User: Which surface of Corynebacterium gerontici peptide deformylase does this 88-residue minibinder cover?

Target: MICGDEVLHTPTQEVTEPVEELSQLIADMYETMEAAHGVGLAANQIGVNKRIFVYNCPDDEGHMHRGCFINPTLETSEIPETMPADDGSDDEGCLSLPGEGFPTGRASWAKVTGLNEHGEQVEVEGTGFLARCFQHEVGHLNGYVYTDMLIGRYARQAKKAIKRNGWTTGGQTWMPGVDPDPFGW

Starting binder: RSPGEYMHIFSHLEEVSLGELRRYIRLGKELARDVHPLVKPHLRRDAERFIRELTRIERAGGSEEDLEEFRRVMRRAIVVLLVPFLRI

The predicted pose of the binder on its target:
Amino acid sequence: MICGDEVLHTPTQEVTEPVEELSQLIADMYETMEAAHGVGLAANQIGVNKRIFVYNCPDDEGHMHRGCFINPTLETSEIPETMPADDGSDDEGCLSLPGEGFPTGRASWAKVTGLNEHGEQVEVEGTGFLARCFQHEVGHLNGYVYTDMLIGRYARQAKKAIKRNGWTTGGQTWMPGVDPDPFGW
Amino acid sequence: RSPGEYMHIFSHLEEVSLGELRRYIRLGKELARDVHPLVKPHLRRDAERFIRELTRIERAGGSEEDLEEFRRVMRRAIVVLLVPFLRI
């Protein structure tokens, strides 16, 4: 799905069905994330209106964290009100805004609580890039794209890029492994 | 290879065996070489350093200690060289 699709701008429905009924969807989400070479994927990014995300993301020490959250709750440290860094360290991109990236302010710490794909209540906390990933994915599930968080010149640049790419209405897609990689790879 | 392909390759460092060490060292050098022209100049020194570190491990003969040192080097390389190119 691309930024302009309504499903990306509406809060997802909480999952009420048994976890066992989600097995194929979750497997498809992991496969899609991997094919897109992403570190996270929310279900509404593939057009599914369910409060589920998957991730496979390094922490600040290079250890990989992989998992699934169903009906996640997010807790964060303070989100900075200052401009994000201009040196690339705060750059954030999204599979639903392919080929674009902008400095984005995020909390340095985040904790996600919810069910995993086995129906177990789990809790994972992270800092840095992992925290950014969690905030990004739960943001999708709440009906936001990361460009909604931008401030100042970066918000203006993103608005121009969205208009330039025609992402103001739905119906655009790209398929990992089928369409040319929009990030240039 | 793309950043995502390297992410997939190096997502399972703990599962790399001694028999695979030389192959994964080569892949680590490939990551550093592929990223070298794409990063800002201060990170190019980091890419060159990672290549030197991996070469030293490659020459050291393939012990369990060498494998763990490889893992430590690659975890740092993921953070320094790979994360700037990863998609969320």
């Amino acid at each position: 799905m691309i930024c302009g699709d309504e499903v990306l701008h509406t809060p997802t429905q909480e999952v009420t069905e048994p976890v066992e009924e989600l097995s194929q969807l979750i497997a498809d989400m992991y496969e899609t994330m991997e094919a897109a070479h992403g570190v996270g994927l929310a279900a509404n990014q593939i057009g599914v209106n369910k409060r589920i995300f998957v991730y496979n993301c390094p922490d600040d020490e290079g250890h990989m964290h992989r998992g699934c959250f169903i009906n996640p709750t997010l807790e964060t440290s303070e989100i900075p009100e200052t401009m994000p860094a201009d040196d690339g360290s705060d750059d954030e991109g999204c599979l639903s805004l392919p080929g674009e990236g902008f400095p984005t302010g995020r909390a340095s710490w985040a904790k996600v609580t919810g069910l995993n794909e086995h129906g177990e209540q789990v809790e994972v906390e992270g800092t840095g890039f992992l925290a950014r990933c969690f905030q990004h994915e739960v943001g999708h599930l709440n009906g936001y794209v990361y460009t909604d968080m931008l401030i100042g010149r970066y918000a203006r640049q993103a608005k121009k890029a969205i208009k330039r790419n025609g992402w103001t209405t739905g119906g655009q897609t790209w398929m990992p492994g089928v369409d040319p990689d929009p990030f240039g790879w | 290879r793309s950043p995502g392909e390297y992410m997939h390759i190096f997502s399972h460092l703990e599962e790399v065996s001694l028999g695979e060490l030389r192959r994964y060292i080569r892949l680590g050098k490939e990551l550093a070489r592929d990223v070298h022209p794409l990063v800002k100049p201060h990170l190019r020194r980091d890419a060159e350093r990672f290549i030197r570190e991996l070469t030293r491990i490659e020459r050291a003969g393939g012990s369990e200690e060498d494998l763990e040192e490889f893992r430590r080097v690659m975890r740092r390389a993921i953070v320094v060289l790979l994360v700037p190119f990863l998609r969320i």

Reply: The binder's tail lies in a pocket lined by target Val39, Phe129, Cys133 and His136, while its first and fourth helices cover the target stretch from Asn56 to Met64. All structures here are computed models, and the binding outcomes are predicted from them, not measured.

User: With that design as parent, does mutating histidine 8 to serine, lysine 40 to arginine and arginine 75 to tyrosine sacrifice binding strength?

Reply: Yes, predicted strength falls sharply. Binder Arg40 gains a salt bridge to target Asp91, but Ser8 loses a faint contact with target Glu34. Hydrogen bonds from binder positions 75 and 11 to target His63 and Asn56, respectively, also disappear, perhaps outweighing the gain.

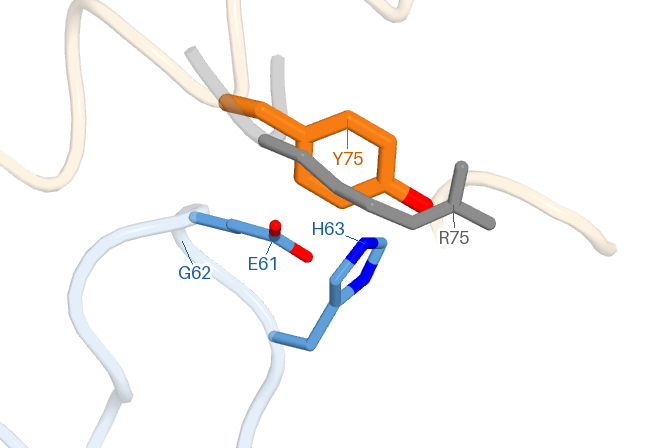
Arginine 75 to tyrosine near target Glu61, Gly62 and His63, with the old side chain gray, the new orange and the target blue. Dashes in these pictures mark polar contacts in a single prediction; the discussion ignores those that don't recur across predictions.

User: Is the mutant with leucine 86 to glutamate and arginine 87 to tyrosine worth pursuing?

Reply: Not for binding, which is predicted to be about unchanged, so the parent stays. Binder Tyr87 gives up arginine's salt bridge to target Asp181 and hydrogen bond to target Ala36, but adds packing against target Gly93 and Cys94. Binder Glu86 loses target Pro58. The gains and losses may cancel.

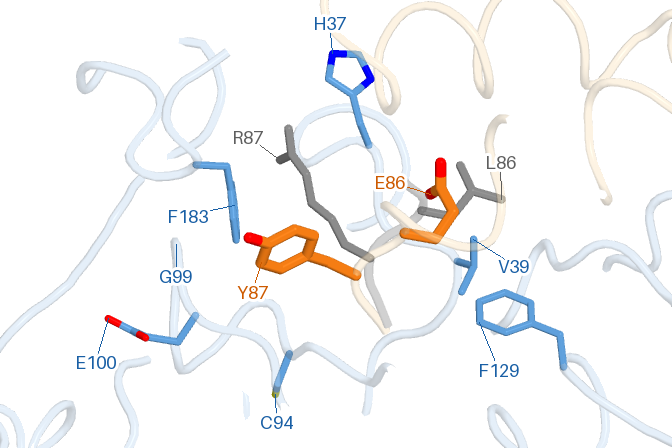
Arginine 87 to tyrosine and leucine 86 to glutamate near target Val39, Cys94 and Phe183.

User: Which binds more tightly, the parent or a mutant with histidine 8 to arginine, isoleucine 78 to leucine and leucine 86 to isoleucine?

Reply: The parent, by a wide predicted margin. Binder positions 8 and 78 keep their contacts, while Ile86 no longer reaches target Pro58. The tail actually gains backbone hydrogen bonds to target Gly93 and Leu95, so the contacts explain this drop poorly.

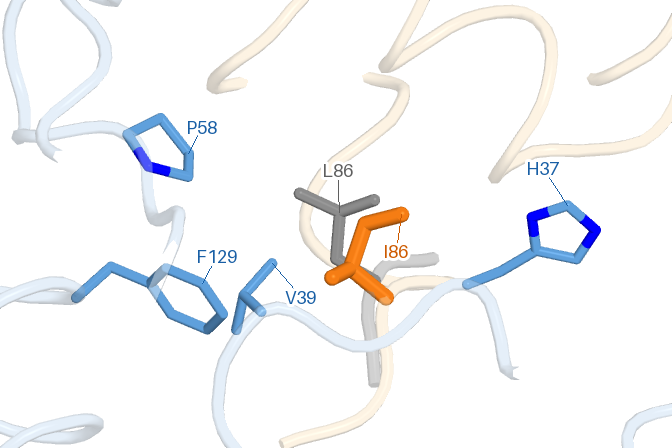
Leucine 86 to isoleucine near target Val39, Pro58 and Phe129.

User: Is binding preserved, improved or reduced following serine 11 to alanine and leucine 86 to phenylalanine?

Reply: Greatly reduced, in the prediction. Lacking a hydroxyl, binder Ala11 loses the hydrogen bond to target Asn56 and only grazes target Met64. Binder Phe86 keeps leucine's partners, though its ring may fit them less well. Either mutation could be responsible.

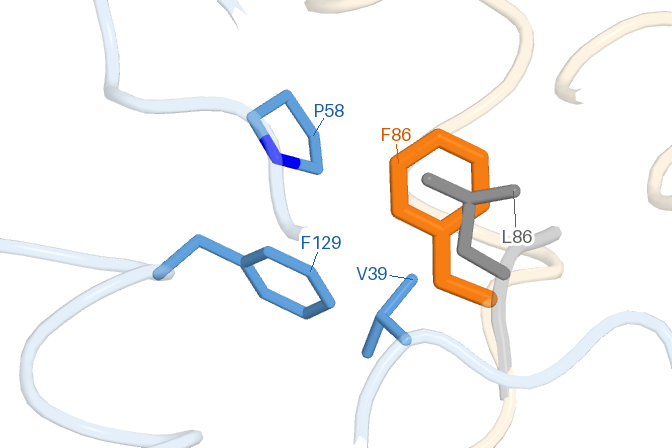
Leucine 86 to phenylalanine near target Val39, Pro58 and Phe129.

User: Will arginine 75 to lysine and arginine 87 to histidine let the binder engage more strongly?

Reply: No, it is expected to engage less strongly. Binder His87 still rests against target Leu95 and Phe183 but, shorter and mostly neutral, loses the links to target Ala36 and Asp181. Binder Lys75 lacks the hydrogen bond to target His63, and the one to target Asn56 goes too.

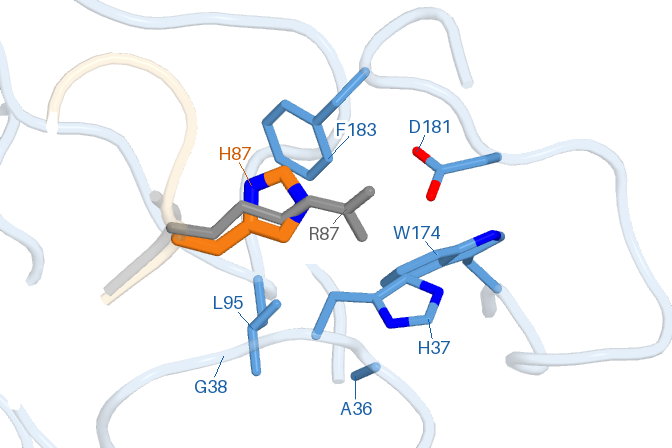
Arginine 87 to histidine near target Ala36, Asp181 and Phe183.

User: Does mutating leucine 38 to isoleucine, isoleucine 78 to methionine and isoleucine 88 to glutamine sacrifice strength?

Reply: No, predicted strength improves, and this mutant becomes the parent. The binder's terminal Gln88 trades packing on target Phe129 and Arg132 for backbone hydrogen bonds with target Gly93 and Leu95. In the binder's fourth helix, flexible Met78 reaches target Met64 as well as Pro58, while binder Ile38 slips off target Trp185. A better seated tail or broader helix packing may help, but their effects cannot be separated.

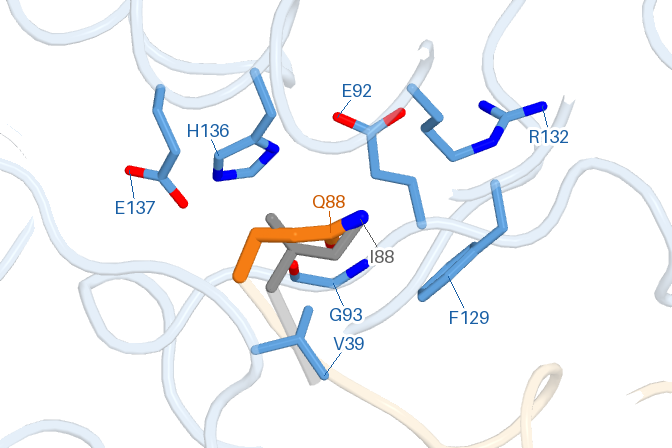
Isoleucine 88 to glutamine near target Val39, Gly93 and His136.

User: Is aspartate 34 to serine with glutamine 88 to arginine worth pursuing?

Reply: No, it is predicted to bind far worse. Binder Arg88 loses the backbone bond to target Leu95 and brings its positive charge close to target Arg132, suggesting repulsion. Binder position 34 has no lasting target contact either way.

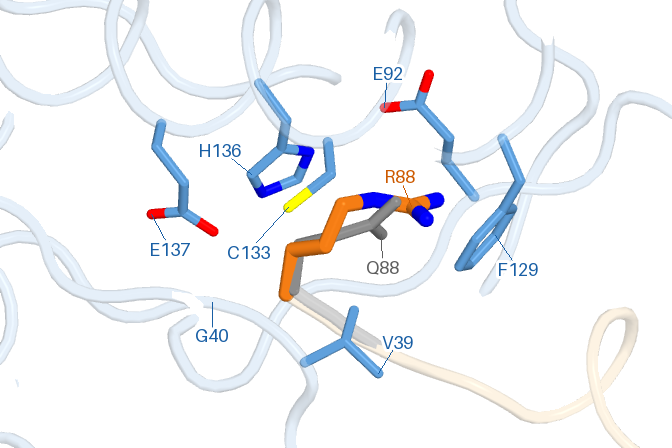
Glutamine 88 to arginine near target Glu92, Phe129 and His136.

User: Compare the parent with a mutant carrying arginine 75 to lysine, leucine 86 to phenylalanine and glutamine 88 to serine. Which binds more tightly?

Reply: The parent does, by far, as modelled. Binder Ser88 keeps the backbone bonds and hydrogen-bonds to target Glu137, but loses target Val39 and Cys133, possibly underfilling the pocket. Binder Lys75 adds contact with target Glu61. Binder Phe86 retains its partners, yet again appears in a much poorer mutant.

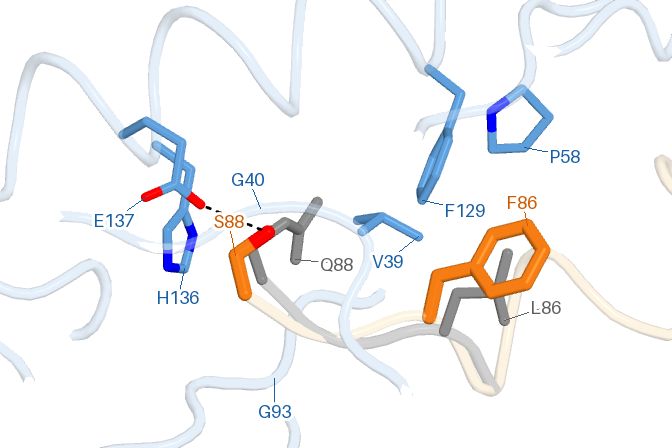
Glutamine 88 to serine and leucine 86 to phenylalanine near target Val39, Phe129 and Glu137.

User: Is binding preserved, improved or reduced after isoleucine 38 to leucine and proline 84 to phenylalanine?

Reply: Predicted binding is much reduced. Binder Phe84 gains contact with target Gly88, and binder position 38 stays off the target, so these contacts offer little explanation. Proline's rigid ring may help shape the loop leading into the tail.

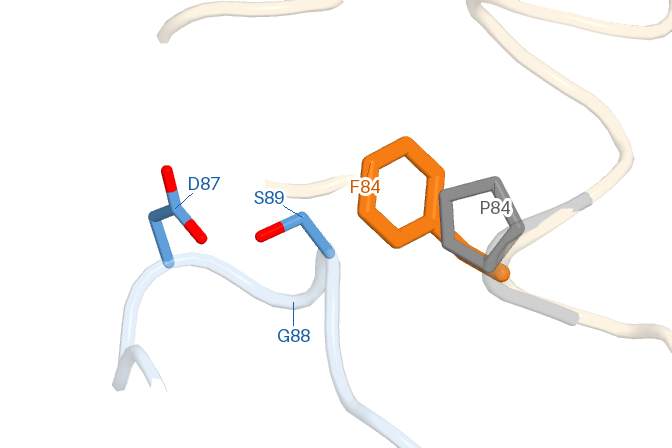
Proline 84 to phenylalanine near target Asp87, Gly88 and Ser89.

User: Will serine 2 to methionine, methionine 78 to tyrosine and glutamine 88 to tyrosine make the binder engage more strongly?

Reply: No, far less strongly, by prediction. Binder positions 2 and 78 keep their partners, and Tyr88 adds packing on target Glu92 and Arg132. Binder Leu86, however, loses target Phe129. The bulky terminal ring may displace its neighbours, though the contacts give no clear cause.

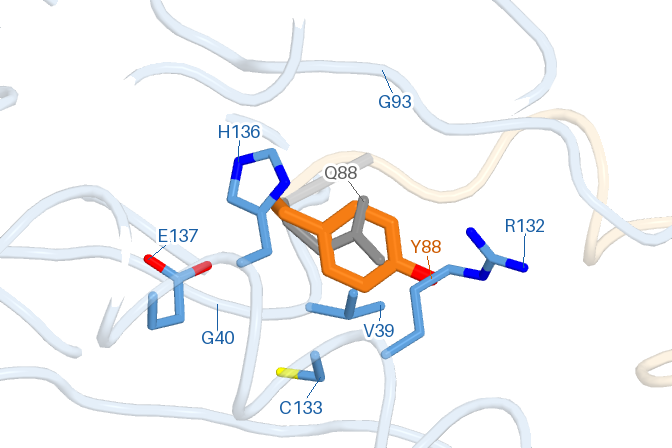
Glutamine 88 to tyrosine near target Arg132, Cys133 and His136.

User: Do phenylalanine 50 to leucine and leucine 86 to asparagine sacrifice strength?

Reply: No, computed strength improves, and both pass into the new parent. Binder Asn86 leaves target Val39 and Pro58, stays against target Phe129, and hydrogen-bonds to the backbone of target Asp91. Its short amide plausibly ties the tail to that loop. Binder Leu50, in the third helix, has no stable target contact but could contribute indirectly. Binder Ser11 loses its bond to target Asn56, so that bond looks dispensable.

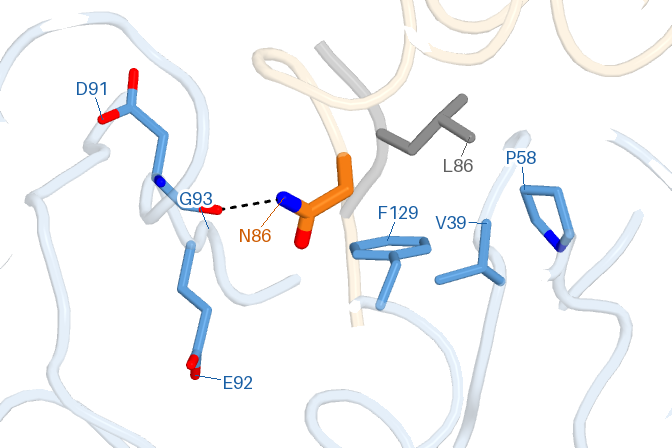
Leucine 86 to asparagine near target Asp91, Gly93 and Phe129.

User: Is histidine 8 to glutamine with glutamine 88 to proline worth pursuing?

Reply: No, predicted binding is far worse. The mutant cannot be placed reliably on the target, so its contacts are unknown. The parent's Gln88 pairs its backbone with target Gly93 and Leu95; proline, rigid and lacking a backbone amide hydrogen, could disrupt that pairing.

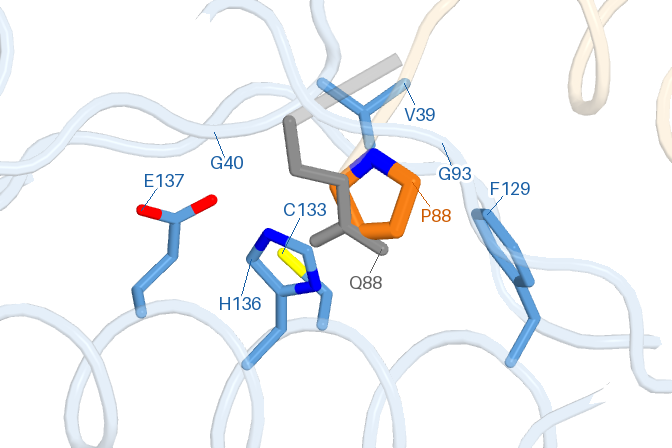
Glutamine 88 to proline near target Val39, Gly93 and His136.

User: Which binds more tightly, the parent or the mutant with histidine 8 to tyrosine and valine 80 to arginine?

Reply: The mutant is predicted to, and it becomes the parent. In the binder's first helix, His8 only brushes target His37. Tyr8 lies against target Glu34, His37, Gly38 and Asn56, hydrogen-bonding to Asn56 and the Gly38 backbone. A ring tipped with a hydroxyl seems well suited to this polar patch. Binder position 80 stays off the target, making tyrosine the likelier contributor.

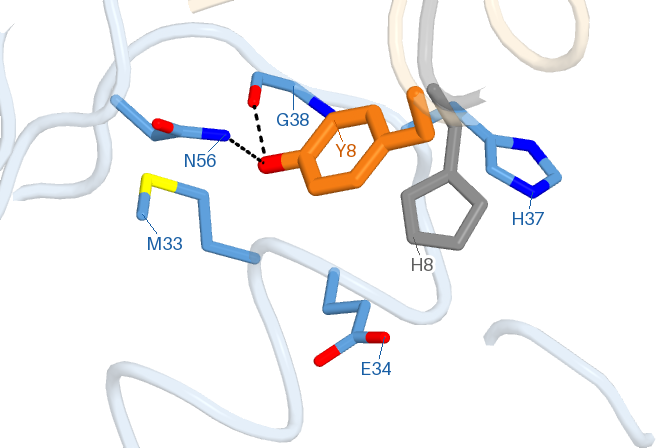
Histidine 8 to tyrosine near target Glu34, His37, Gly38 and Asn56.

User: Is binding preserved, improved or reduced following tyrosine 8 to histidine and glutamine 88 to isoleucine?

Reply: Heavily reduced, as computed. Binder His8 loses the hydrogen bonds to target Gly38 and Asn56. Binder Ile88 packs more widely than glutamine but loses backbone bonds to target Gln45, Leu95 and His136. Extra packing apparently cannot replace these polar links.

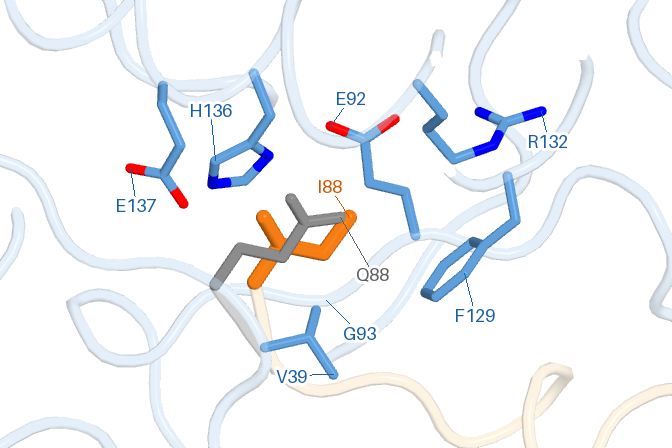
Glutamine 88 to isoleucine near target Phe129, Arg132 and His136.

User: Will tyrosine 8 to valine and arginine 87 to phenylalanine strengthen engagement?

Reply: No, it is expected to be much weaker. Binder Val8 touches target Glu34 and His37 but has no hydroxyl to offer. Binder Phe87 shifts to target Gly93, Phe129 and Arg132, abandoning the salt bridge to target Asp181 and hydrogen bonds to target Ala36 and Val39. The earlier Tyr87 keeps that last bond, which may partly explain why its ring is tolerated.

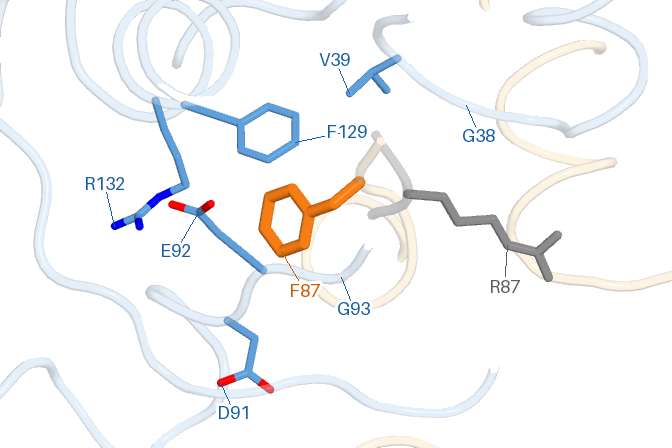
Arginine 87 to phenylalanine near target Gly93, Phe129 and Arg132.

User: Do methionine 7 to asparagine and arginine 87 to lysine sacrifice strength?

Reply: Yes, much of the predicted strength is lost, and no dependable bound arrangement emerges. Asparagine may pack on target Pro58 less well than binder Met7, and lysine lacks the branched tip with which arginine could link target Ala36 and Asp181. Both explanations are conjecture.

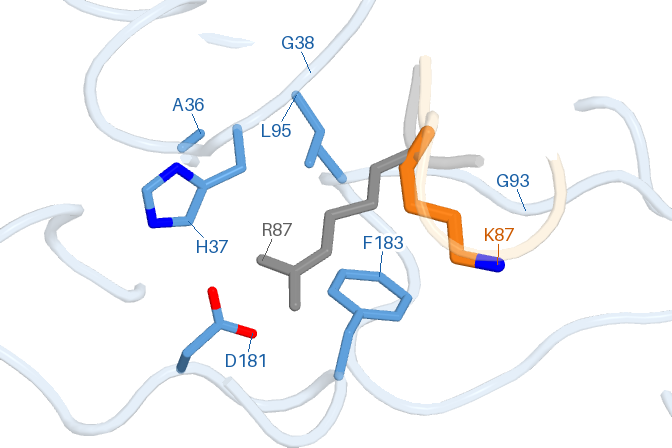
Arginine 87 to lysine near target Ala36, Asp181 and Phe183.

User: Is glutamate 14 to aspartate with asparagine 86 to glutamine worth pursuing?

Reply: Not for binding; the prediction is about level, so the parent stays. Binder Gln86 loses hydrogen bonds to target Asp91 and Gly93, but keeps target Phe129 and adds target Val39, perhaps in compensation. Binder position 14 makes no persistent contact in either form.

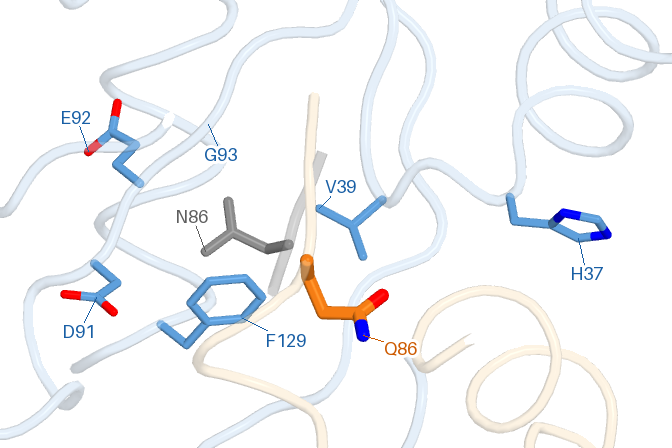
Asparagine 86 to glutamine near target Val39, Asp91 and Phe129.

User: Which design is best overall?

Reply: The current parent, with a confidently modelled interface and far better predicted binding than the start. It carries histidine 8 to tyrosine, leucine 38 to isoleucine, phenylalanine 50 to leucine, isoleucine 78 to methionine, valine 80 to arginine, leucine 86 to asparagine and isoleucine 88 to glutamine.

Final binder: RSPGEYMYIFSHLEEVSLGELRRYIRLGKELARDVHPIVKPHLRRDAERLIRELTRIERAGGSEEDLEEFRRVMRRAMVRLLVPFNRQ

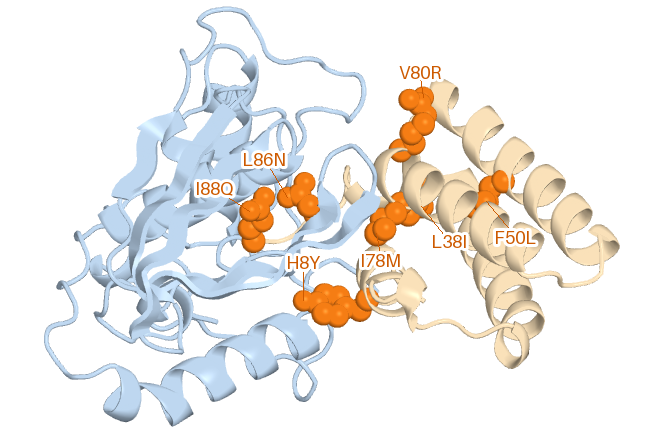
The final complex, with the target pale blue, the binder pale orange and side chains that differ from the start as orange spheres.

User: What does this target want from a binder?

Reply: The predictions favor a tail that combines packing with hydrogen bonds to the target's backbone. That means asparagine or glutamine at binder position 86 beside target Phe129, arginine at 87 reaching target Asp181, and glutamine at 88 against target Val39, Cys133 and His136. On the helices, they favor tyrosine at 8, bonding to target Gly38 and Asn56, and methionine at 78 against target Met64.

They lean against arginine, serine, tyrosine, proline or isoleucine at 88, histidine, lysine or phenylalanine at 87, phenylalanine or isoleucine at 86, and phenylalanine in place of binder Pro84. Because every mutant combines mutations, each of these preferences remains an inference.